# A nanobody against a SLAP domain-containing protein, one swap at a time

We begin with a nanobody that sat across helices and strands of its target, a SLAP domain-containing protein from Bacillales. Every structure and every change in binding here came from computation, not measurement. Numbering is sequential along each chain and follows no antibody scheme.

The target: MQKLQYEPAWDKAISAQDRLLIEQVFQQTKEQDKRISCCLIRTAINHKQQKLIITLIHNRTDQQLKFRNTEISIITETEKITQNFTIDALQIPPFCSMPWTFIFDESIDFQFTEIKQIDIEI

The starting design: EVQLVESGGGLVQPGGSLTLSCAASGFTFDYYEDAWYRQAPGKKRELVAGITNLGITYFMDSVKGRFTISRDNAKNSVYLQMNSLRAEDTAVYYCARKEPGPGNGLFTRRSWGQGTLVTVSS

On the target's helical side, Gln17 formed hydrogen bonds with the binder's Tyr37, Tyr58 and Arg110, and Tyr58 also lay against target Leu20 and Leu21. On the strand side, the binder's Glu33 paired with Arg42, and its Asn53 hydrogen-bonded to Thr43. From CDR3, Lys98 made a salt bridge to target Asp18.

## 1. E33D

Relative to the starting design, E33D greatly strengthened the predicted association with the target. Like glutamate, aspartate at this CDR1 position rested against target Arg42 and formed a salt bridge with it, although it also sat near the like-charged Asp18. Elsewhere, the binder's Leu47, Lys98 and Phe107 gained contacts with target Leu20, Ser15 and Ala44, respectively. My inference is that the shorter acid let the surfaces settle closer. This design became the running best.

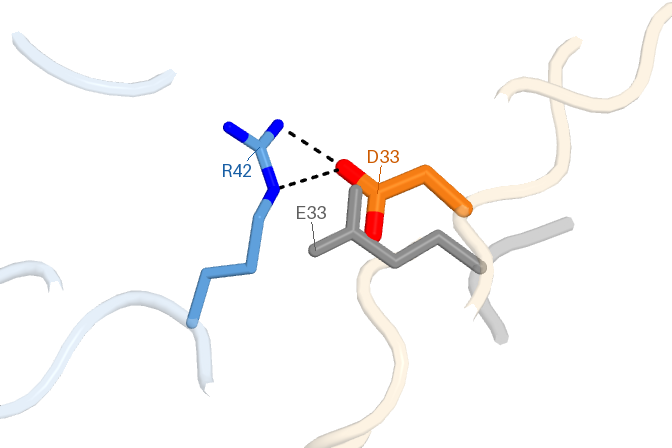
E33D beside target Arg42, with the old side chain in gray, the new one in orange and the target residue in blue. Here and below, any dashes link polar atoms that lie close in one sampled model; only those that persist from model to model count as bonds in the text.

## 2. N53T

Our model estimated that N53T diminished binding compared with the running best. Asn53, in CDR2, had hydrogen-bonded to both the backbone and the side chain of target Thr43, whereas threonine made no lasting contact. Its hydroxyl probably lacked the reach of the asparagine amide, so Asn53 stayed.

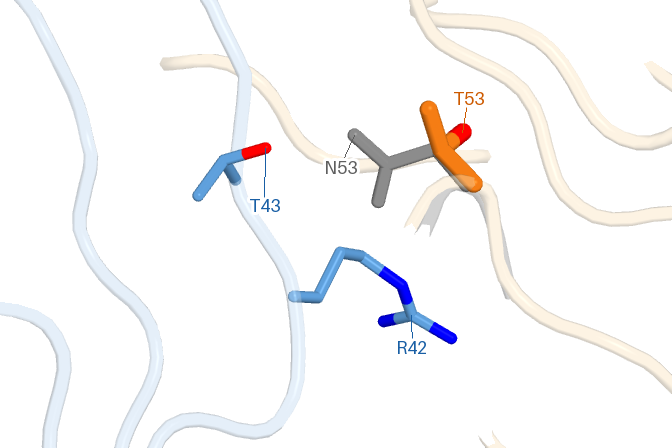
N53T with target Arg42 and Thr43.

## 3. D33Y

Against the running best, I'd call D33Y a heavy loser for predicted binding. Asp33 had paired with target Arg42, but with tyrosine there, the binder could not be placed reliably. That left no new contacts to read, though lost charge and added bulk were both plausible causes.

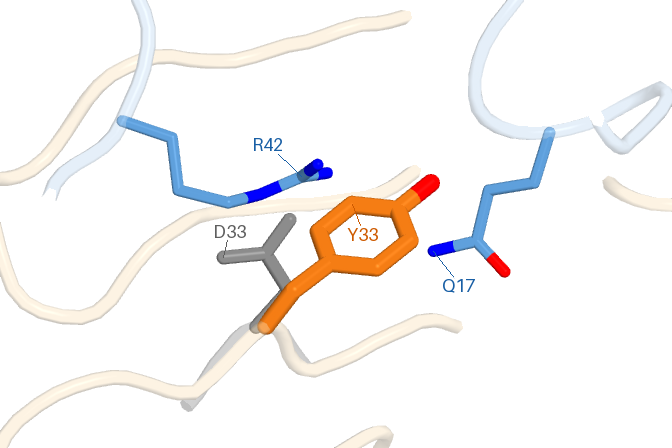
D33Y laid onto the earlier design's pose, with target Gln17 and Arg42.

## 4. F59I

The F59I variant's affinity was estimated to be lower than that of the running best. This CDR2 residue hydrogen-bonded to target Gln24 through its own backbone, both before and after the swap. The contacts therefore did not explain the loss.

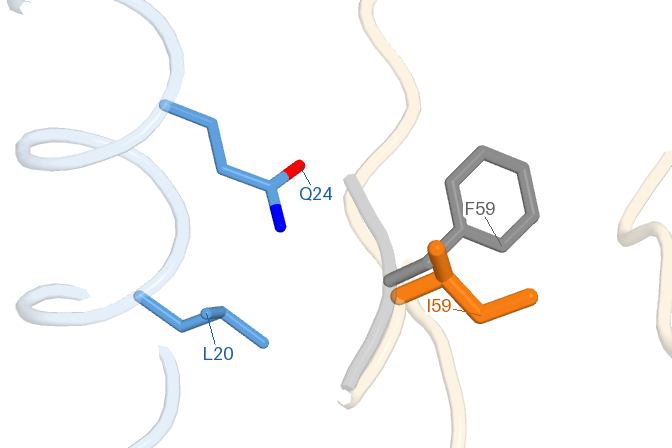
F59I with target Leu20 and Gln24.

## 5. Y58M

Y58M left the binder's modelled hold far looser than that of the running best. Tyr58, in CDR2, had lain against target Gln17, Leu20, Leu21 and Gln24 while hydrogen-bonding to Gln17. Methionine kept much of that packing but lost the hydrogen bond and the Gln24 contact. A flexible hydrophobic chain was apparently no substitute for a rigid ring carrying a hydroxyl.

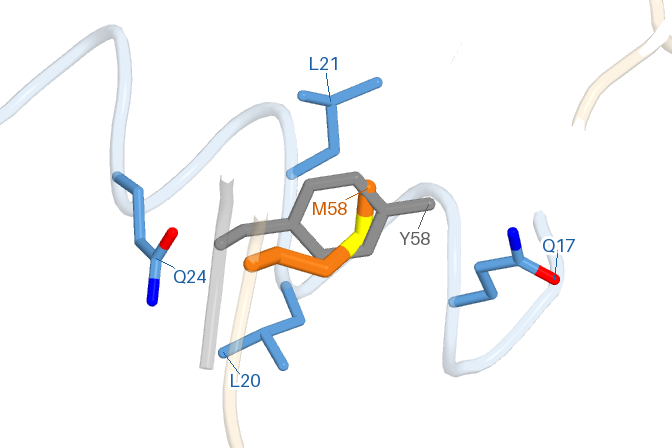
Y58M with target Gln17, Leu20, Leu21 and Gln24.

## 6. Y58Q

Relative to the running best, Y58Q severely weakened the computed association. Tyrosine had fitted against the target helix from Gln17 to Gln24, while the glutamine variant gave no trustworthy arrangement of the complex. Glutamine can form hydrogen bonds, but I suspect it offered too little nonpolar surface for the target's leucines.

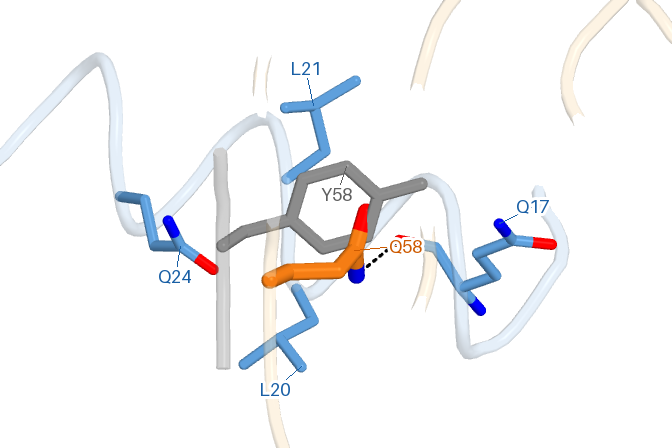
Y58Q alongside target Gln17, Leu20, Leu21 and Gln24.

## 7. D33Q

Our model estimated that D33Q sharply diminished binding compared with the running best. The binder's placement became uncertain, so I cannot say what replaced the salt bridge to target Arg42. Glutamine is about the size of the original glutamate, which did form that bridge, suggesting that negative charge mattered as well as length.

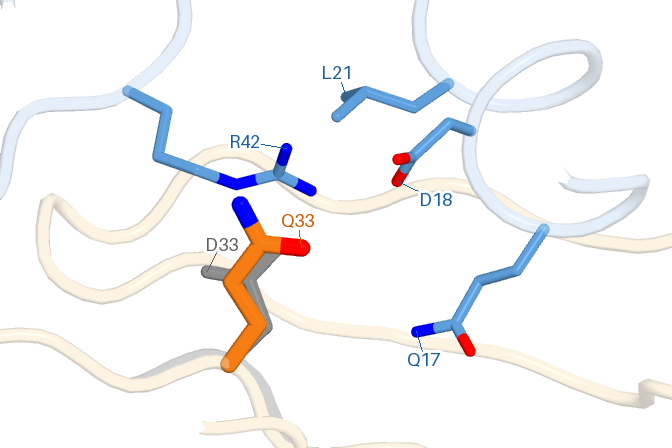
D33Q laid onto the earlier design's pose, with target Gln17, Asp18, Leu21 and Arg42.

## 8. L106S

I'd call L106S a loser for predicted binding next to the running best. Leu106, in CDR3, had leaned on target Trp10, and serine found no consistent partner. A small polar side chain presumably could not cover the broad indole ring as leucine had.

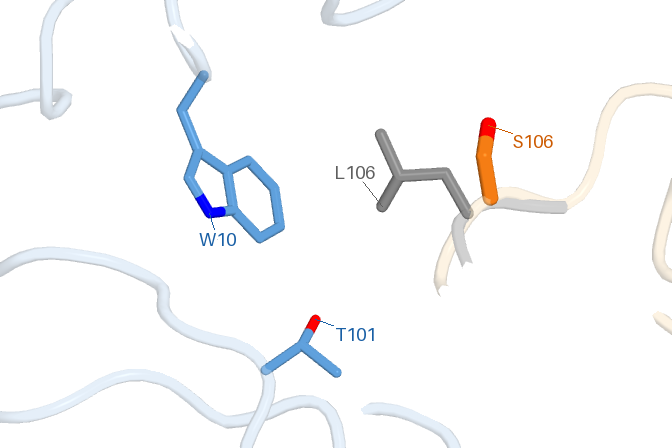
L106S with target Trp10 and Thr101.

## 9. Y58L

The Y58L variant's affinity was estimated to be far below that of the running best. Leucine still met target Leu20 and Leu21, but it gave up Gln24 and Gln17, hydrogen bond included. The binder's Leu47 also lost touch with target Leu20. As with methionine, hydrophobic contact alone seemed insufficient.

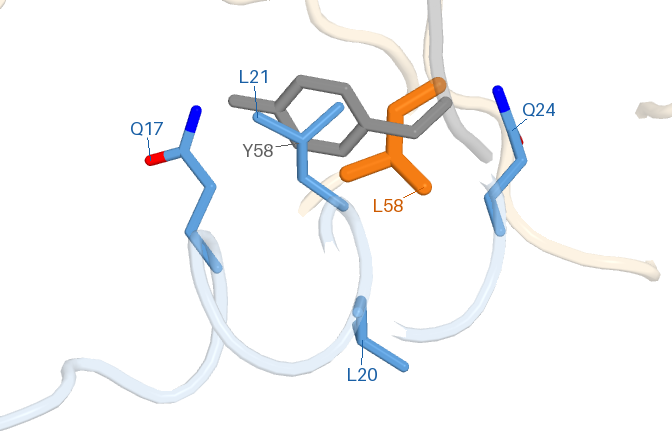
Y58L with target Gln17, Leu20, Leu21 and Gln24.

## 10. L54F

L54F left the predicted hold on the target looser than in the running best. Leu54, in CDR2, had nestled against target Leu40, Arg42 and Thr43, while phenylalanine touched only Leu40. The ring may have been too bulky to sit well beside this strand.

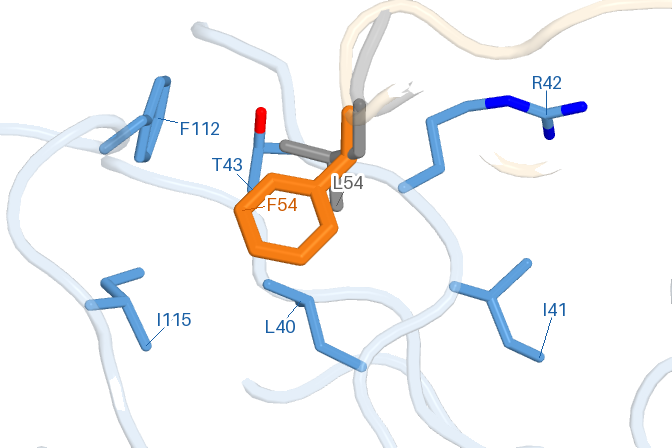
L54F with target Leu40, Ile41, Arg42, Thr43, Phe112 and Ile115.

## 11. A35Q

Relative to the running best, A35Q greatly weakened the modelled association. At this CDR1 position, alanine and glutamine both only grazed target Gln17, so the differences lay elsewhere. The binder's Pro100 gained contact with target Ala44, but Asp33 no longer packed against target Arg42, Leu47 left target Leu20, and Tyr58 lost its hydrogen bond to Gln17. The larger side chain probably crowded its neighbours.

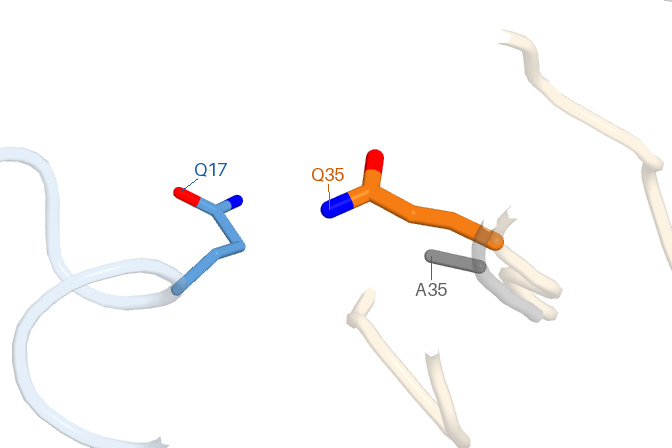
A35Q with target Gln17.

## 12. Y31F

Our model estimated that Y31F left binding about level with the running best. Either ring at this CDR1 position lay against target Ala44, Ile45 and Phe112, so the hydroxyl appeared to add little. The swap was not carried forward.

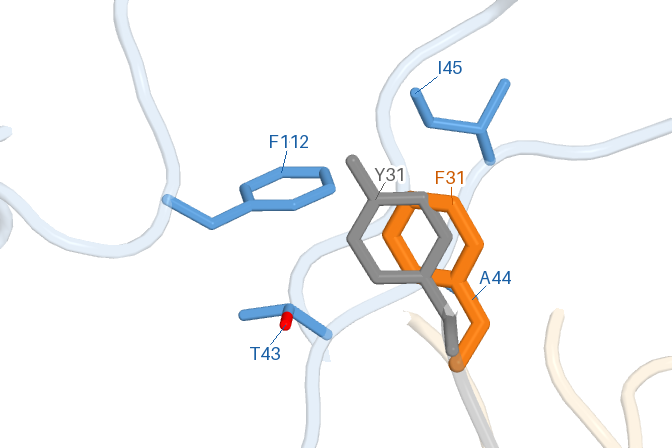
Y31F with target Thr43, Ala44, Ile45 and Phe112.

## 13. F59L

Compared with the running best, I'd call F59L a loser for computed binding. The backbone hydrogen bond to target Gln24 survived, so again the contacts gave no explanation. Since isoleucine and leucine both fell short, the aromatic ring may have helped support the binder's own local structure.

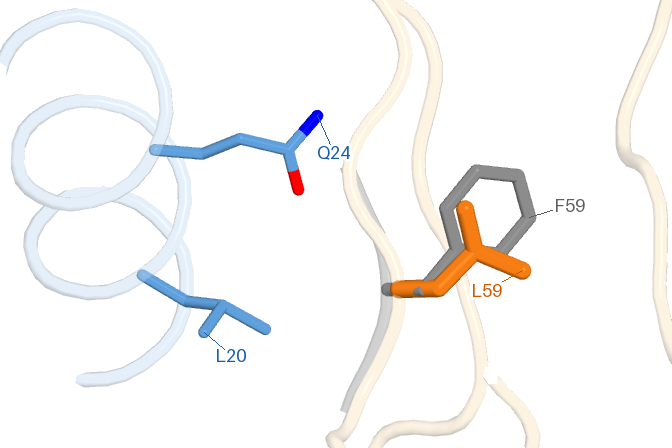
F59L with target Leu20 and Gln24.

## 14. L54V

The L54V variant's affinity was estimated to be higher than that of the running best. Valine kept leucine's contact with target Leu40 but dropped Arg42 and Thr43, and the binder's Leu47 slipped off target Leu20. Phenylalanine had shed the same strand contacts with the opposite result, so those losses did not explain the gain. Perhaps a compact side chain simply fitted more easily. The running best now carried E33D/L54V.

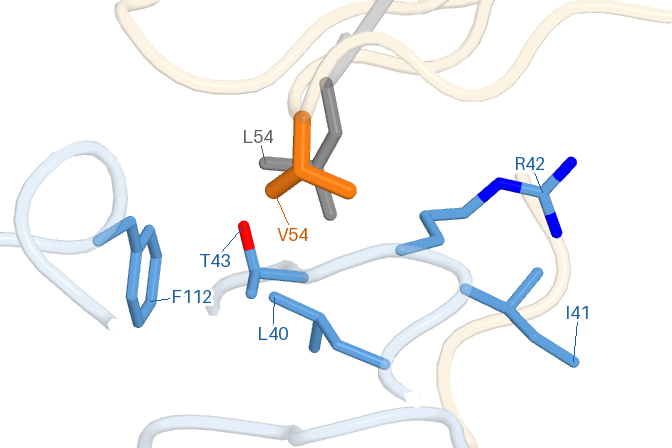
L54V with target Leu40, Ile41, Arg42, Thr43 and Phe112.

## 15. Y58G

Y58G left the modelled hold far looser than in the new running best. With the ring gone, the position merely brushed target Leu20, Leu21 and Gln24 and no longer bonded to Gln17. The binder's Tyr37 and Arg110 also lost their hydrogen bonds to Gln17, and Ile56 left target Leu21, although Thr52 gained contact with target Arg42. I infer that Tyr58 helped organize this whole patch.

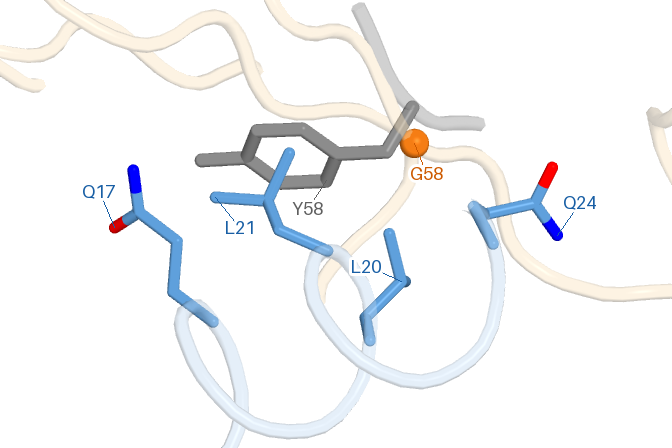
Y58G with target Gln17, Leu20, Leu21 and Gln24.

## 16. R110I

Relative to the running best, R110I did not appreciably alter the predicted association. Arg110, in CDR3, had hydrogen-bonded to target Gln17, whereas isoleucine made no persistent contact. The binder's Tyr58 also lost its packing against target Gln24. Arginine's bond seemed dispensable, perhaps because Tyr37 and Tyr58 still engaged Gln17. The running best kept Arg110.

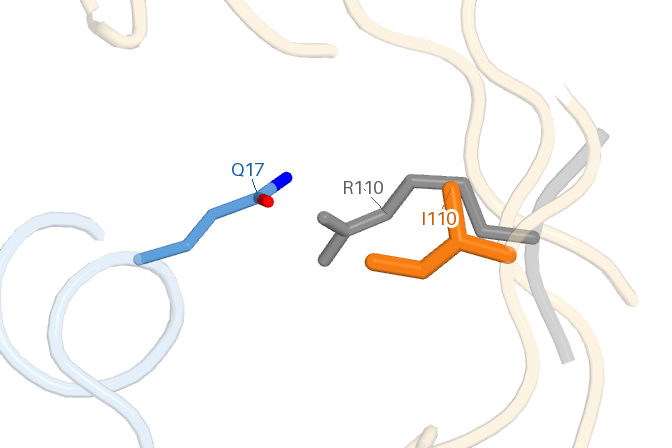
R110I with target Gln17.

## 17. F107R

Our model estimated that F107R boosted binding over the running best. Phe107, in CDR3, had rested on target Arg42 and Ala44, yet arginine made no stable contact with the target. Meanwhile, the CDR1 contacts shifted. The binder's Asp30 met target Ala44 and hydrogen-bonded to the Ile45 backbone, and Tyr32 settled against target Arg42. Tyr31 let go of target Ile45 and Phe112, and in CDR2, Tyr58 released target Gln24. The benefit may therefore have been indirect, with the departing ring making room for CDR1. The swap was kept.

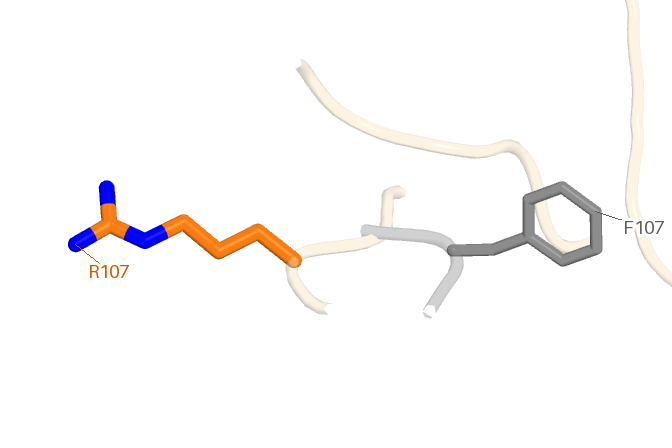
F107R with the old binder laid onto the new pose and no target residue close enough to be drawn.

## The overall best design

The best design carried E33D/L54V/F107R. Its predicted binding was far better than that of the starting design, and its interface was modelled with confidence.

Its sequence: EVQLVESGGGLVQPGGSLTLSCAASGFTFDYYDDAWYRQAPGKKRELVAGITNVGITYFMDSVKGRFTISRDNAKNSVYLQMNSLRAEDTAVYYCARKEPGPGNGLRTRRSWGQGTLVTVSS

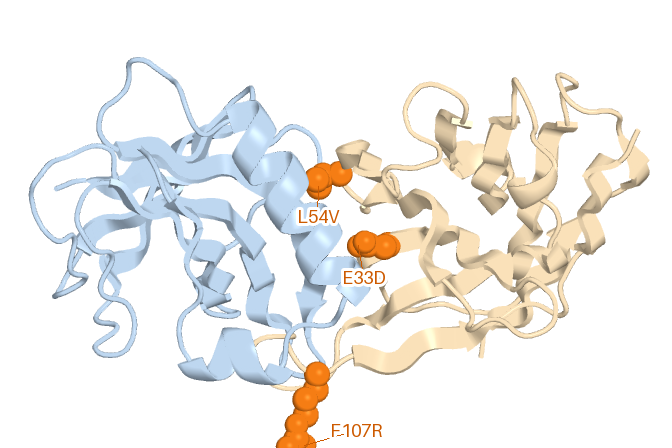
The whole final complex, with the target in pale blue, the binder in pale orange and the E33D/L54V/F107R side chains as orange spheres.

## What this target wants from a binder

The predictions favored two main anchors. One was a short acid at binder position 33, facing target Arg42, where aspartate far outranked glutamate, glutamine and tyrosine. The other was tyrosine at position 58, whose ring covered target Leu20 and Leu21 while the residue hydrogen-bonded to Gln17. Every replacement tried there fared far worse.

Around those anchors, the predictions favored asparagine at 53 to bond with target Thr43, compact valine at 54 beside target Leu40, and leucine at 106 against target Trp10. They also preferred phenylalanine at 59 and arginine at 107, for reasons that direct contacts did not settle. Positions 31 and 110 tolerated the swaps tried.

What the predictions argued against was neutralizing position 33, removing the tyrosine at 58, trading Leu106 for a small polar residue, or adding bulk at 35 or 54. At positions 33, 35 and 54, the smallest side chain tried ranked best, suggesting that this surface favors the appropriate chemistry in a compact form.